An arginine lies among the tyrosines and other hydrophobic side chains on the strands of a ChsH2 rubredoxin-like zinc ribbon domain-containing protein from Acidiplasma. It offers a partner both a positive charge and a long flank to lean against. This protein is the target, and the binder is a nanobody of 115 residues. Every structure here is computed, and every effect on binding is a prediction model's judgment of the interface, not a measurement.

Target: MNEMEIYSIYKDYFANSMLPYIKCKNCDYSFYYPRNRCPQCGSDKIEIKKSSGTGEIYSYTVFNNSIWAIVSFPEGFRLYMNIDSAGEPDIGKKIKIKFIDGRPYGSC

Starting nanobody: QVQLQESGGGLVQAGGSLRLSCAASGSISGDYILTWYRQAPGKQREWVATMIDGREIIYASSVEGRFTLSRDNAKNTVYLQMNSLKPEDTAVYYCNLWRGRVDYWGQGTQVTVSS

The predicted pose of the binder on its target:
Amino acid sequence: MNEMEIYSIYKDYFANSMLPYIKCKNCDYSFYYPRNRCPQCGSDKIEIKKSSGTGEIYSYTVFNNSIWAIVSFPEGFRLYMNIDSAGEPDIGKKIKIKFIDGRPYGSC
Amino acid sequence: QVQLQESGGGLVQAGGSLRLSCAASGSISGDYILTWYRQAPGKQREWVATMIDGREIIYASSVEGRFTLSRDNAKNTVYLQMNSLKPEDTAVYYCNLWRGRVDYWGQGTQVTVSS
């Protein structure tokens, strides 16, 4: 499986309001950004999986009147994403993924 | 195991420039998130800039257009070029690397901007 095939699968996940991630079948490492080899062990034995869709805010910043955060997911990866929040969130605040125009946002 | 060392801090006049370096003891490759934070006395730590191995660079609004994040792959070093410095940029600047489910932190480098 090459990276273009992974991106195509990710588009299908997004179209179905699902957050994908990749799990290495050799060393059990989880990562989000598409690669056709595990960044930890180099194995090409990878599997695309559906995330639980919940995470927590590790850190955030305000950019263009929007909140952007690094979010830690229980599957073991982090993702940079826009947060739909009424105000500045607390660090450690739990979020749920929602999709707007086929793009994932953290809701809290 | 990765060790991070910040350098390039110092005293500079308002309107001046500094370039901070975050040097890693090993290769910064694969799945990583590298963030510059800063903390002024009596204030909370503030996110400044983030580089994601996936080709994204994100800046806080307070520094956008003035600060530039870049990487030298041959030296395993990430740079924060800080232009048009203001007294409110005065802080200890920290480099954070998240990789392999581990957070690595440098010891910090002081930046002082005088009026």

Numbering is sequential along each chain, with no antibody scheme. The arginine is target R78, met at the start by binder I33, W98 and D103. Nearby, the binder's framework W47 lies across target S59, Y60, T61, A69 and I70, and its CDR2 residue D53 forms a salt bridge with target R35. Edits are always to the binder.

The first mutant combines I58Y in CDR2 with R101Y in CDR3. I58 rests on target Y80, while R101 lies against target Y29 and hydrogen-bonds to the backbone of target D28. Predicted affinity falls sharply, and the starting design remains the running best. The mutant cannot be placed reliably on the target, and neither tyrosine can be blamed separately.

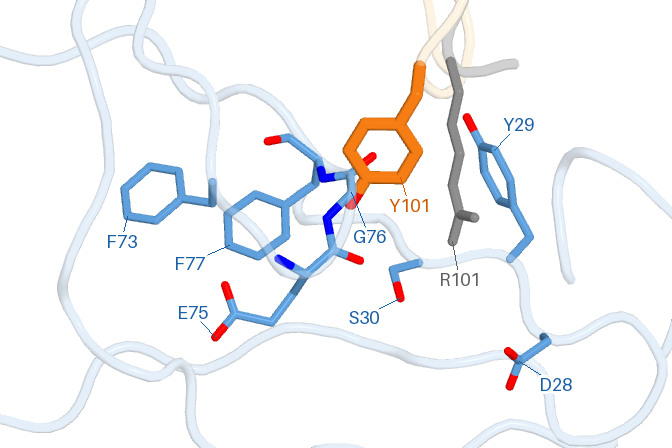
R101Y is overlaid on the earlier pose near target D28, Y29 and G76, with the old side chain gray, the new one orange and target residues blue. These views use one predicted model apiece and draw its polar contacts as dashes; the text counts only contacts that most of the models share.

R101H changes only the arginine that reaches target D28 and Y29. This mutant outperforms the starting design in silico and becomes the running best. The histidine sits against target Y29, S30 and G76, hydrogen-bonding to the backbones of S30 and G76. A compact polar ring probably suits this spot because it can pack and satisfy exposed backbone groups at once.

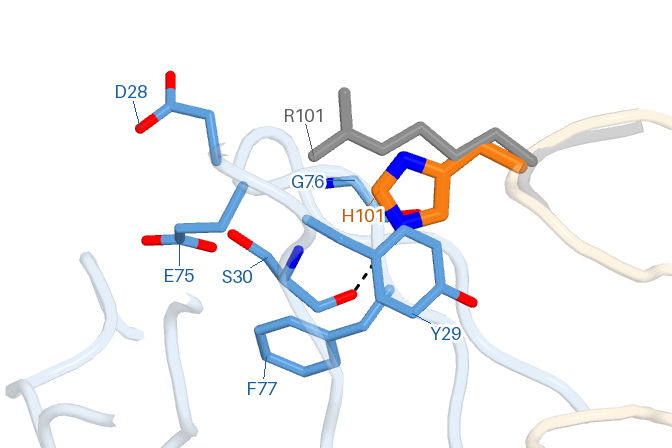
R101H is shown with target D28, Y29, S30 and G76.

D103V replaces a CDR3 aspartate that touches and hydrogen-bonds to target Y58 and forms a salt bridge with target R78. The edit is predicted to destabilize the complex severely and is dropped. No dependable binding geometry emerges. Valine is similar in size but has neither charge nor a hydrogen-bonding side chain, which may account for the loss.

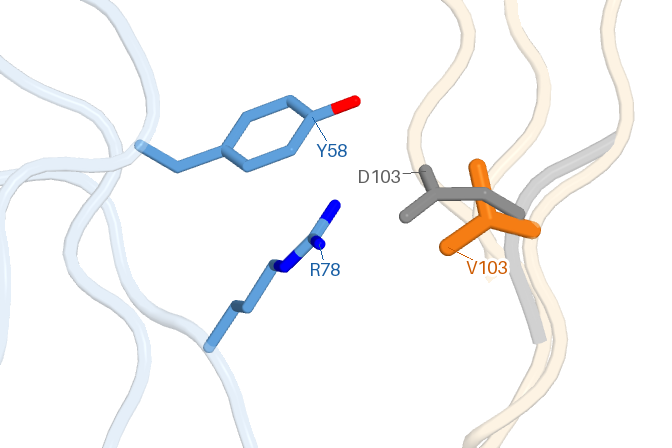
D103V is overlaid on the earlier pose beside target Y58 and R78.

N96W alters a CDR3 asparagine that only grazes target Y58. In silico, the mutant underperforms the running best by a wide margin, so N96 stays. Its placement on the target is uncertain. Light contact need not mean spare room, and an indole may simply be too large here.

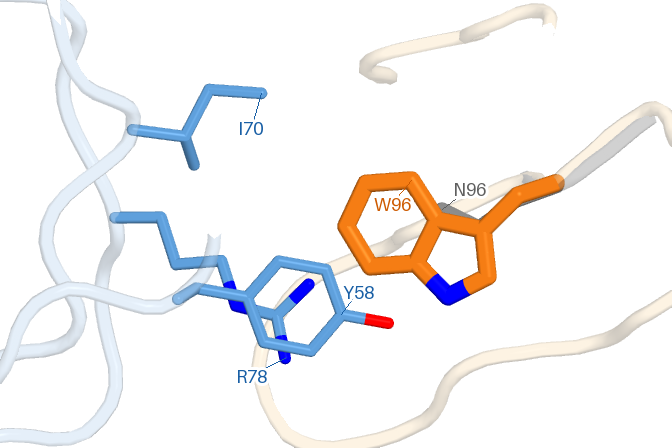
N96W is superimposed on the earlier pose with target Y58, I70 and R78.

In CDR1, D31S edits an aspartate that hydrogen-bonds to target Y29 and lies against target Y29 and P39. It is predicted to impair binding greatly and is not kept. Serine preserves those local contacts, yet the nanobody shifts. Binder Q44 gains a hydrogen bond to target Y60, and binder R55 and E56 engage target R35, the latter through a salt bridge. Meanwhile binder I33 leaves target I70, binder E64 leaves target F63, and binder S61 loses a hydrogen bond to the backbone of target V62. The aspartate may help set the overall orientation, though its own contacts do not show how.

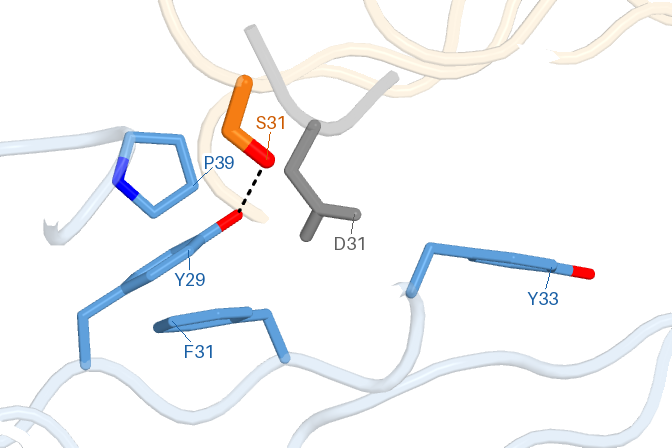
D31S appears with target Y29, F31, Y33 and P39.

N96K puts a lysine in place of the asparagine at the fringe of target Y58. Predicted affinity falls steeply, and the edit is discarded. The model finds no convincing arrangement for the pair. A positive charge near target R78 could be unfavorable, but since tryptophan also fares badly, limited space is the simpler shared explanation.

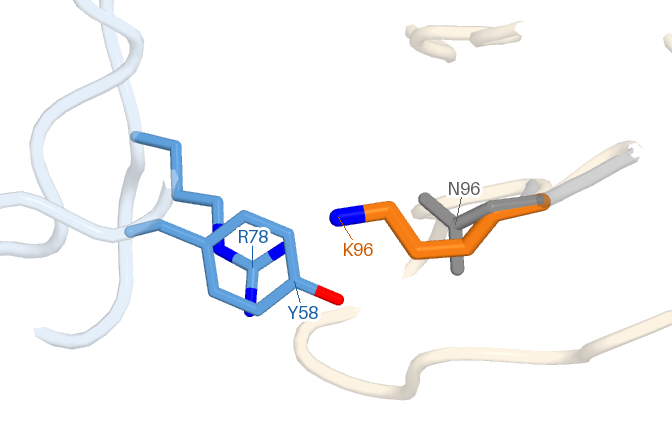
N96K is overlaid on the earlier pose near target Y58 and R78.

W98F trims the CDR3 aromatic residue that leans on target R78. The edit is predicted to stabilize the complex and joins R101H in the running best. Phenylalanine keeps the contact with R78, while binder H101 loses its hydrogen bond to the backbone of target G76 and binder D103 no longer packs against target Y58. The smaller ring may fit more comfortably beside the arginine, but the contacts alone do not explain the gain.

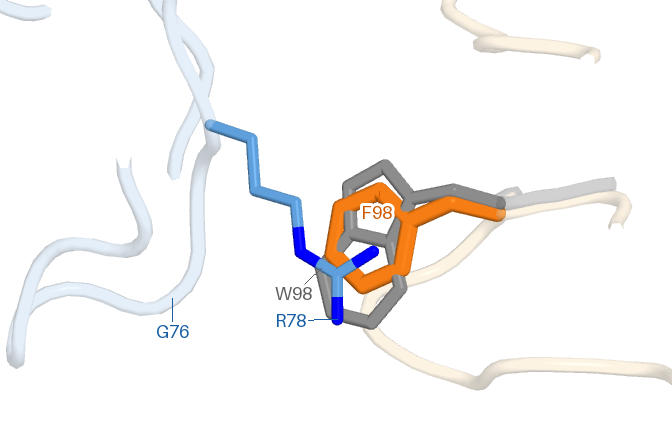
W98F is shown beside target G76 and R78.

F98H exchanges that phenyl ring, resting on target R78, for an imidazole. The mutant badly underperforms in silico, and F98 is retained. With no trustworthy structure to inspect, a plausible reading is that a smaller, more polar ring makes a poorer surface for the arginine.

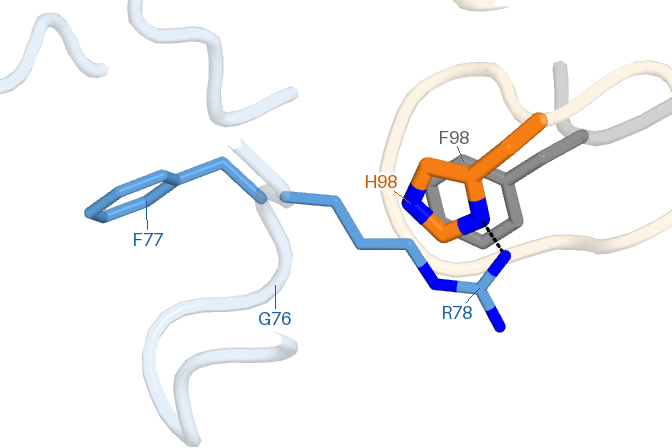
F98H appears with target G76, F77 and R78.

D103S shortens the aspartate that hydrogen-bonds to target Y58 and pairs with target R78. A large fall in predicted affinity follows, leaving the running best unchanged. The binding mode is unresolved. Serine can still form hydrogen bonds, so the result suggests that a short neutral hydroxyl cannot stand in for the carboxylate.

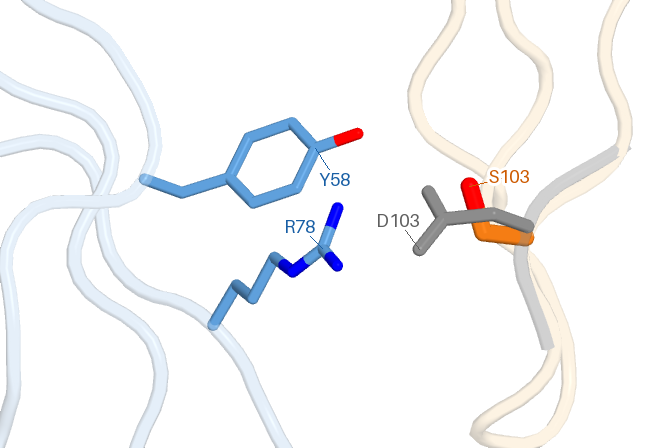
D103S is superimposed on the earlier pose with target Y58 and R78.

With F98L, an aliphatic side chain replaces the ring against target R78. This is predicted to destabilize the complex strongly and is set aside. The nanobody has no well-defined position in the model. Hydrophobicity alone seems insufficient, perhaps because an arginine interacts favorably with the face of an aromatic ring.

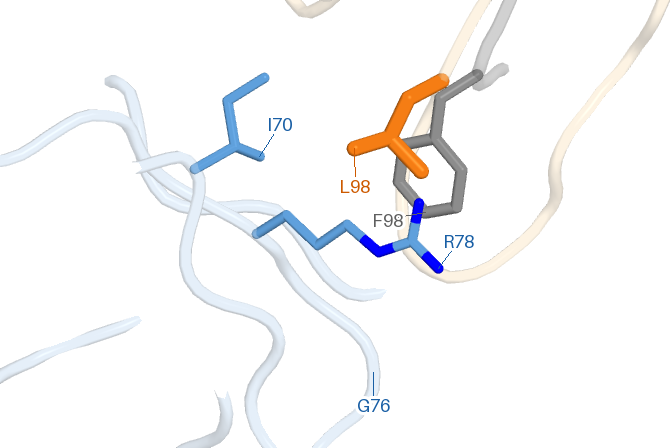
F98L is shown with target I70, G76 and R78.

H101F replaces the histidine that nestles against target Y29, S30 and G76 and hydrogen-bonds to the S30 backbone. Binding is predicted to be greatly impaired, so H101 stays. No reliable docking results. Phenylalanine keeps a flat ring but is larger and lacks ring nitrogens, which points to a role for the backbone hydrogen bond.

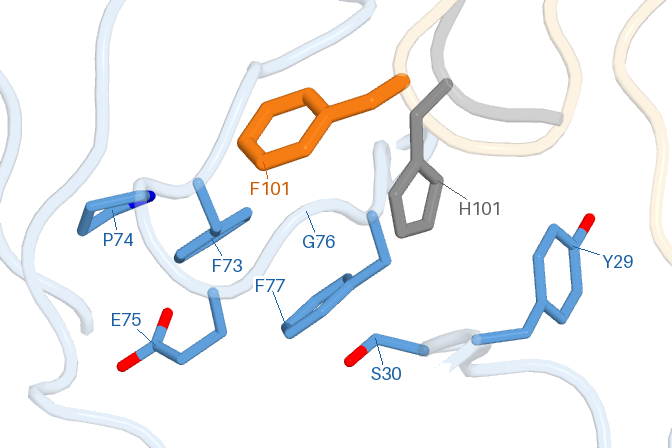
H101F appears among target Y29, S30, F73 and G76.

H101N offers an amide where the histidine meets target Y29, S30 and G76. Predicted affinity falls far below that of the running best, which stands. Asparagine still touches Y29 and G76 but loses S30, including the hydrogen bond, and binder I33 slips off target R78. Polarity apparently helps only with suitable reach and geometry.

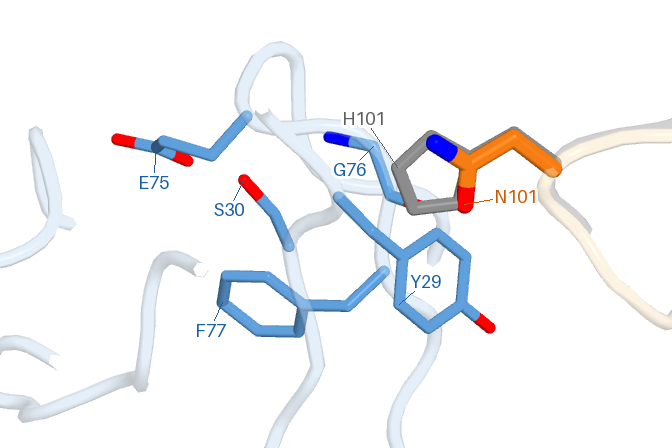
H101N is shown with target Y29, S30 and G76.

H101T places a short, branched alcohol at the same junction of target Y29, S30 and G76. The mutant underperforms heavily in silico and is not carried forward. Its contacts cannot be assigned with confidence, but threonine is probably too short to span the surface that histidine covers.

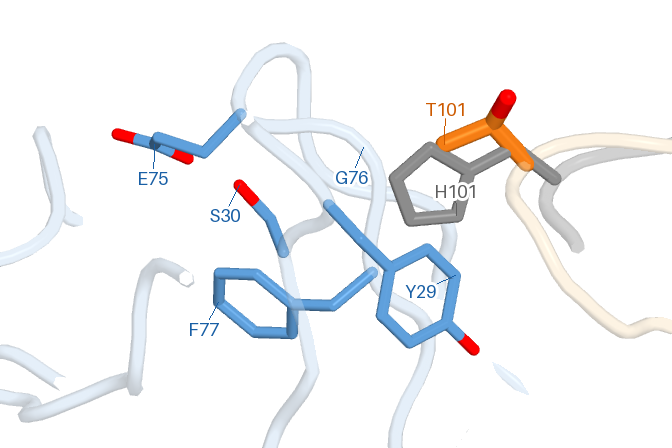
H101T is seen beside target Y29, S30, G76 and F77.

H101R restores the original arginine, now alongside binder F98, in place of the histidine bonded to the backbone of target S30. The reversal is predicted to destabilize the complex greatly, and histidine is retained. Arginine hydrogen-bonds to target S30 and the backbone of target D28 and touches target G76, but it lacks the packing on Y29 and the bond to the S30 backbone. Which groups are engaged seems to matter more than hydrogen bonding as such.

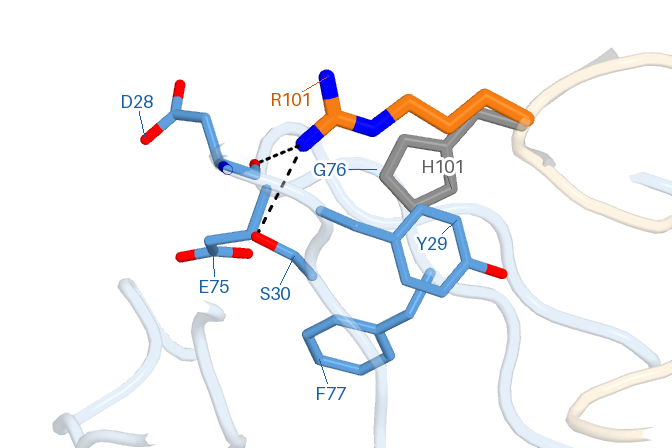
H101R appears with target D28, Y29, S30 and G76.

F98I substitutes a branched aliphatic side chain for the phenylalanine on target R78. Predicted affinity drops sharply, and F98 remains. Isoleucine touches target Y58, I70 and R78, but the nanobody moves, and binder H101 loses its hold on target Y29 and S30. As with leucine, the missing aromatic face is a likely cause, and here the cost appears to spread along CDR3.

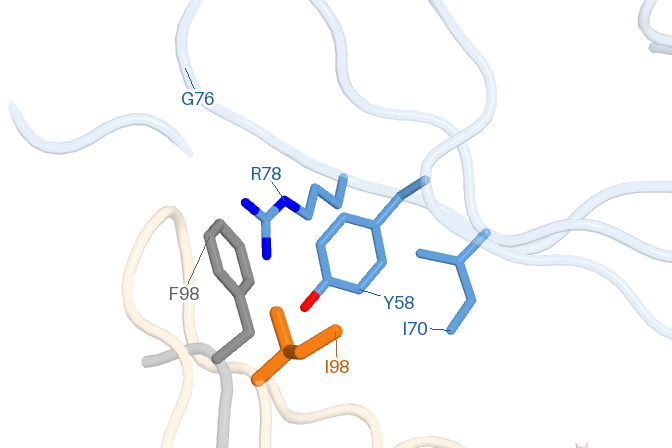
F98I is shown with target Y58, I70, G76 and R78.

R55V and I58V come together in CDR2. R55 lies against target Y33, with its positive charge close to that of target R35, and I58 rests on target Y80. Predicted affinity rises, and both edits enter the running best. The valines keep the respective tyrosine contacts. Binder D53 adds a hydrogen bond from its backbone to target R35, binder S61 meets target F63, and binder D103 again packs against target Y58. Relief of charge repulsion is a reasonable explanation, although neither edit is tested alone.

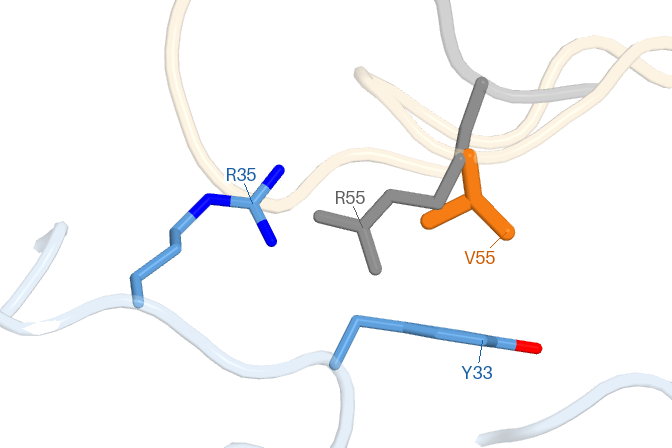
R55V is shown beside target Y33 and R35.

D103E lengthens the acidic side chain that engages target Y58 and R78 by one methylene. The edit is predicted to impair binding severely and is dropped. The model settles on no credible complex. Because the charge is preserved, the position probably depends on exact placement of the carboxylate as well.

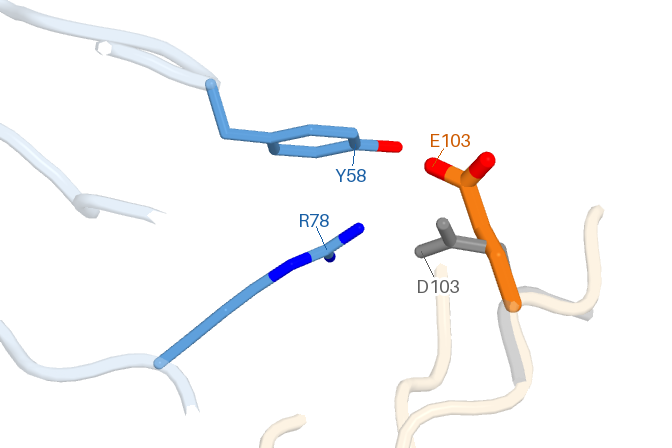
D103E is overlaid on the earlier pose beside target Y58 and R78.

I52W and V55M enlarge neighboring CDR2 residues, of which I52 touches target Y33 and Y80 and V55 touches Y33. The mutant underperforms the running best in silico, and neither edit is kept. Tryptophan spreads over target Y32, Y33, L79 and Y80, and methionine reaches Y33 and Y80. Binder E56 and S61 gain backbone hydrogen bonds to target Y80 and V62, respectively, and binder V58 meets target W68. However, binder W47 leaves target Y80, binder D53 loses its backbone bond to target R35, and binder D103 stops packing against target Y58. The added bulk may displace better interactions than it creates, though the share of each edit is unknown.

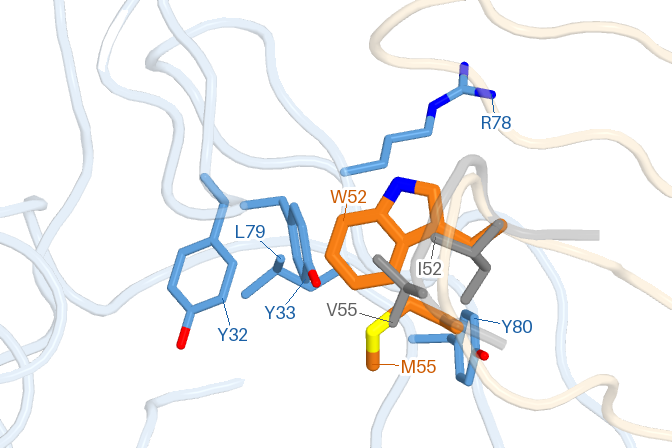
I52W and V55M appear with target Y32, Y33, L79 and Y80.

D103Y puts a phenol in place of the carboxylate held by target Y58 and R78. The complex is predicted to be much less stable, and D103 stays. No secure binding orientation is found. Tyrosine both removes the charge and adds bulk, consistent with a site that suits a short acid.

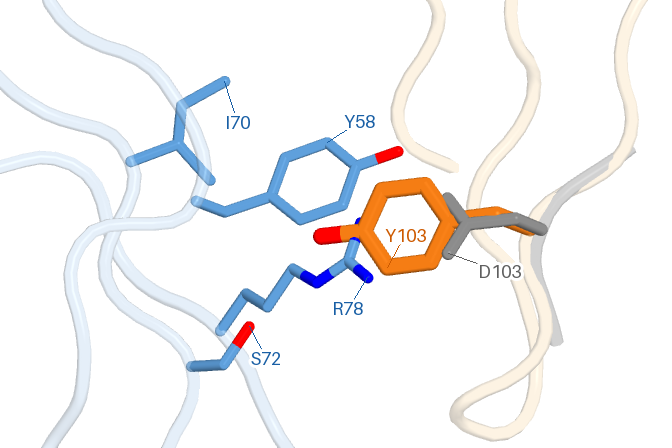
D103Y is superimposed on the earlier pose with target Y58, I70, S72 and R78.

The best design overall carries R55V, I58V, W98F and R101H. It far outperforms the starting nanobody in silico, and its interface is modelled with confidence.

Final nanobody: QVQLQESGGGLVQAGGSLRLSCAASGSISGDYILTWYRQAPGKQREWVATMIDGVEIVYASSVEGRFTLSRDNAKNTVYLQMNSLKPEDTAVYYCNLFRGHVDYWGQGTQVTVSS

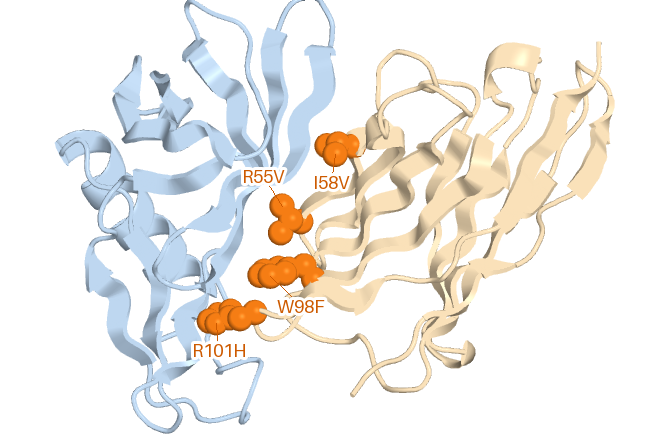
The whole final complex is shown with the target pale blue, the binder pale orange and the side chains that differ from the start as orange spheres.

The predictions favor a binder whose CDR3 fits closely around target R78. Binder position 103 calls for aspartate, linking target R78 and Y58, and even glutamate is a poor substitute. Binder position 98 calls for a hydrophobic aromatic ring, with phenylalanine ahead of tryptophan and far ahead of histidine, leucine or isoleucine. At binder position 101, histidine best combines packing on target Y29 and G76 with a hydrogen bond to the backbone of target S30.

Around this core, the favored design keeps binder N96 and D31, the broad framework contact of W47, the hydrogen bond from binder Y37 to target S59, and the salt bridge from binder D53 to target R35. Modest hydrophobic side chains at binder positions 52, 55 and 58 cover target Y33 and Y80. The predictions argue against long or bulky residues at binder position 96, against enlarging 52 and 55 together and, more tentatively, against a positive charge beside target R35.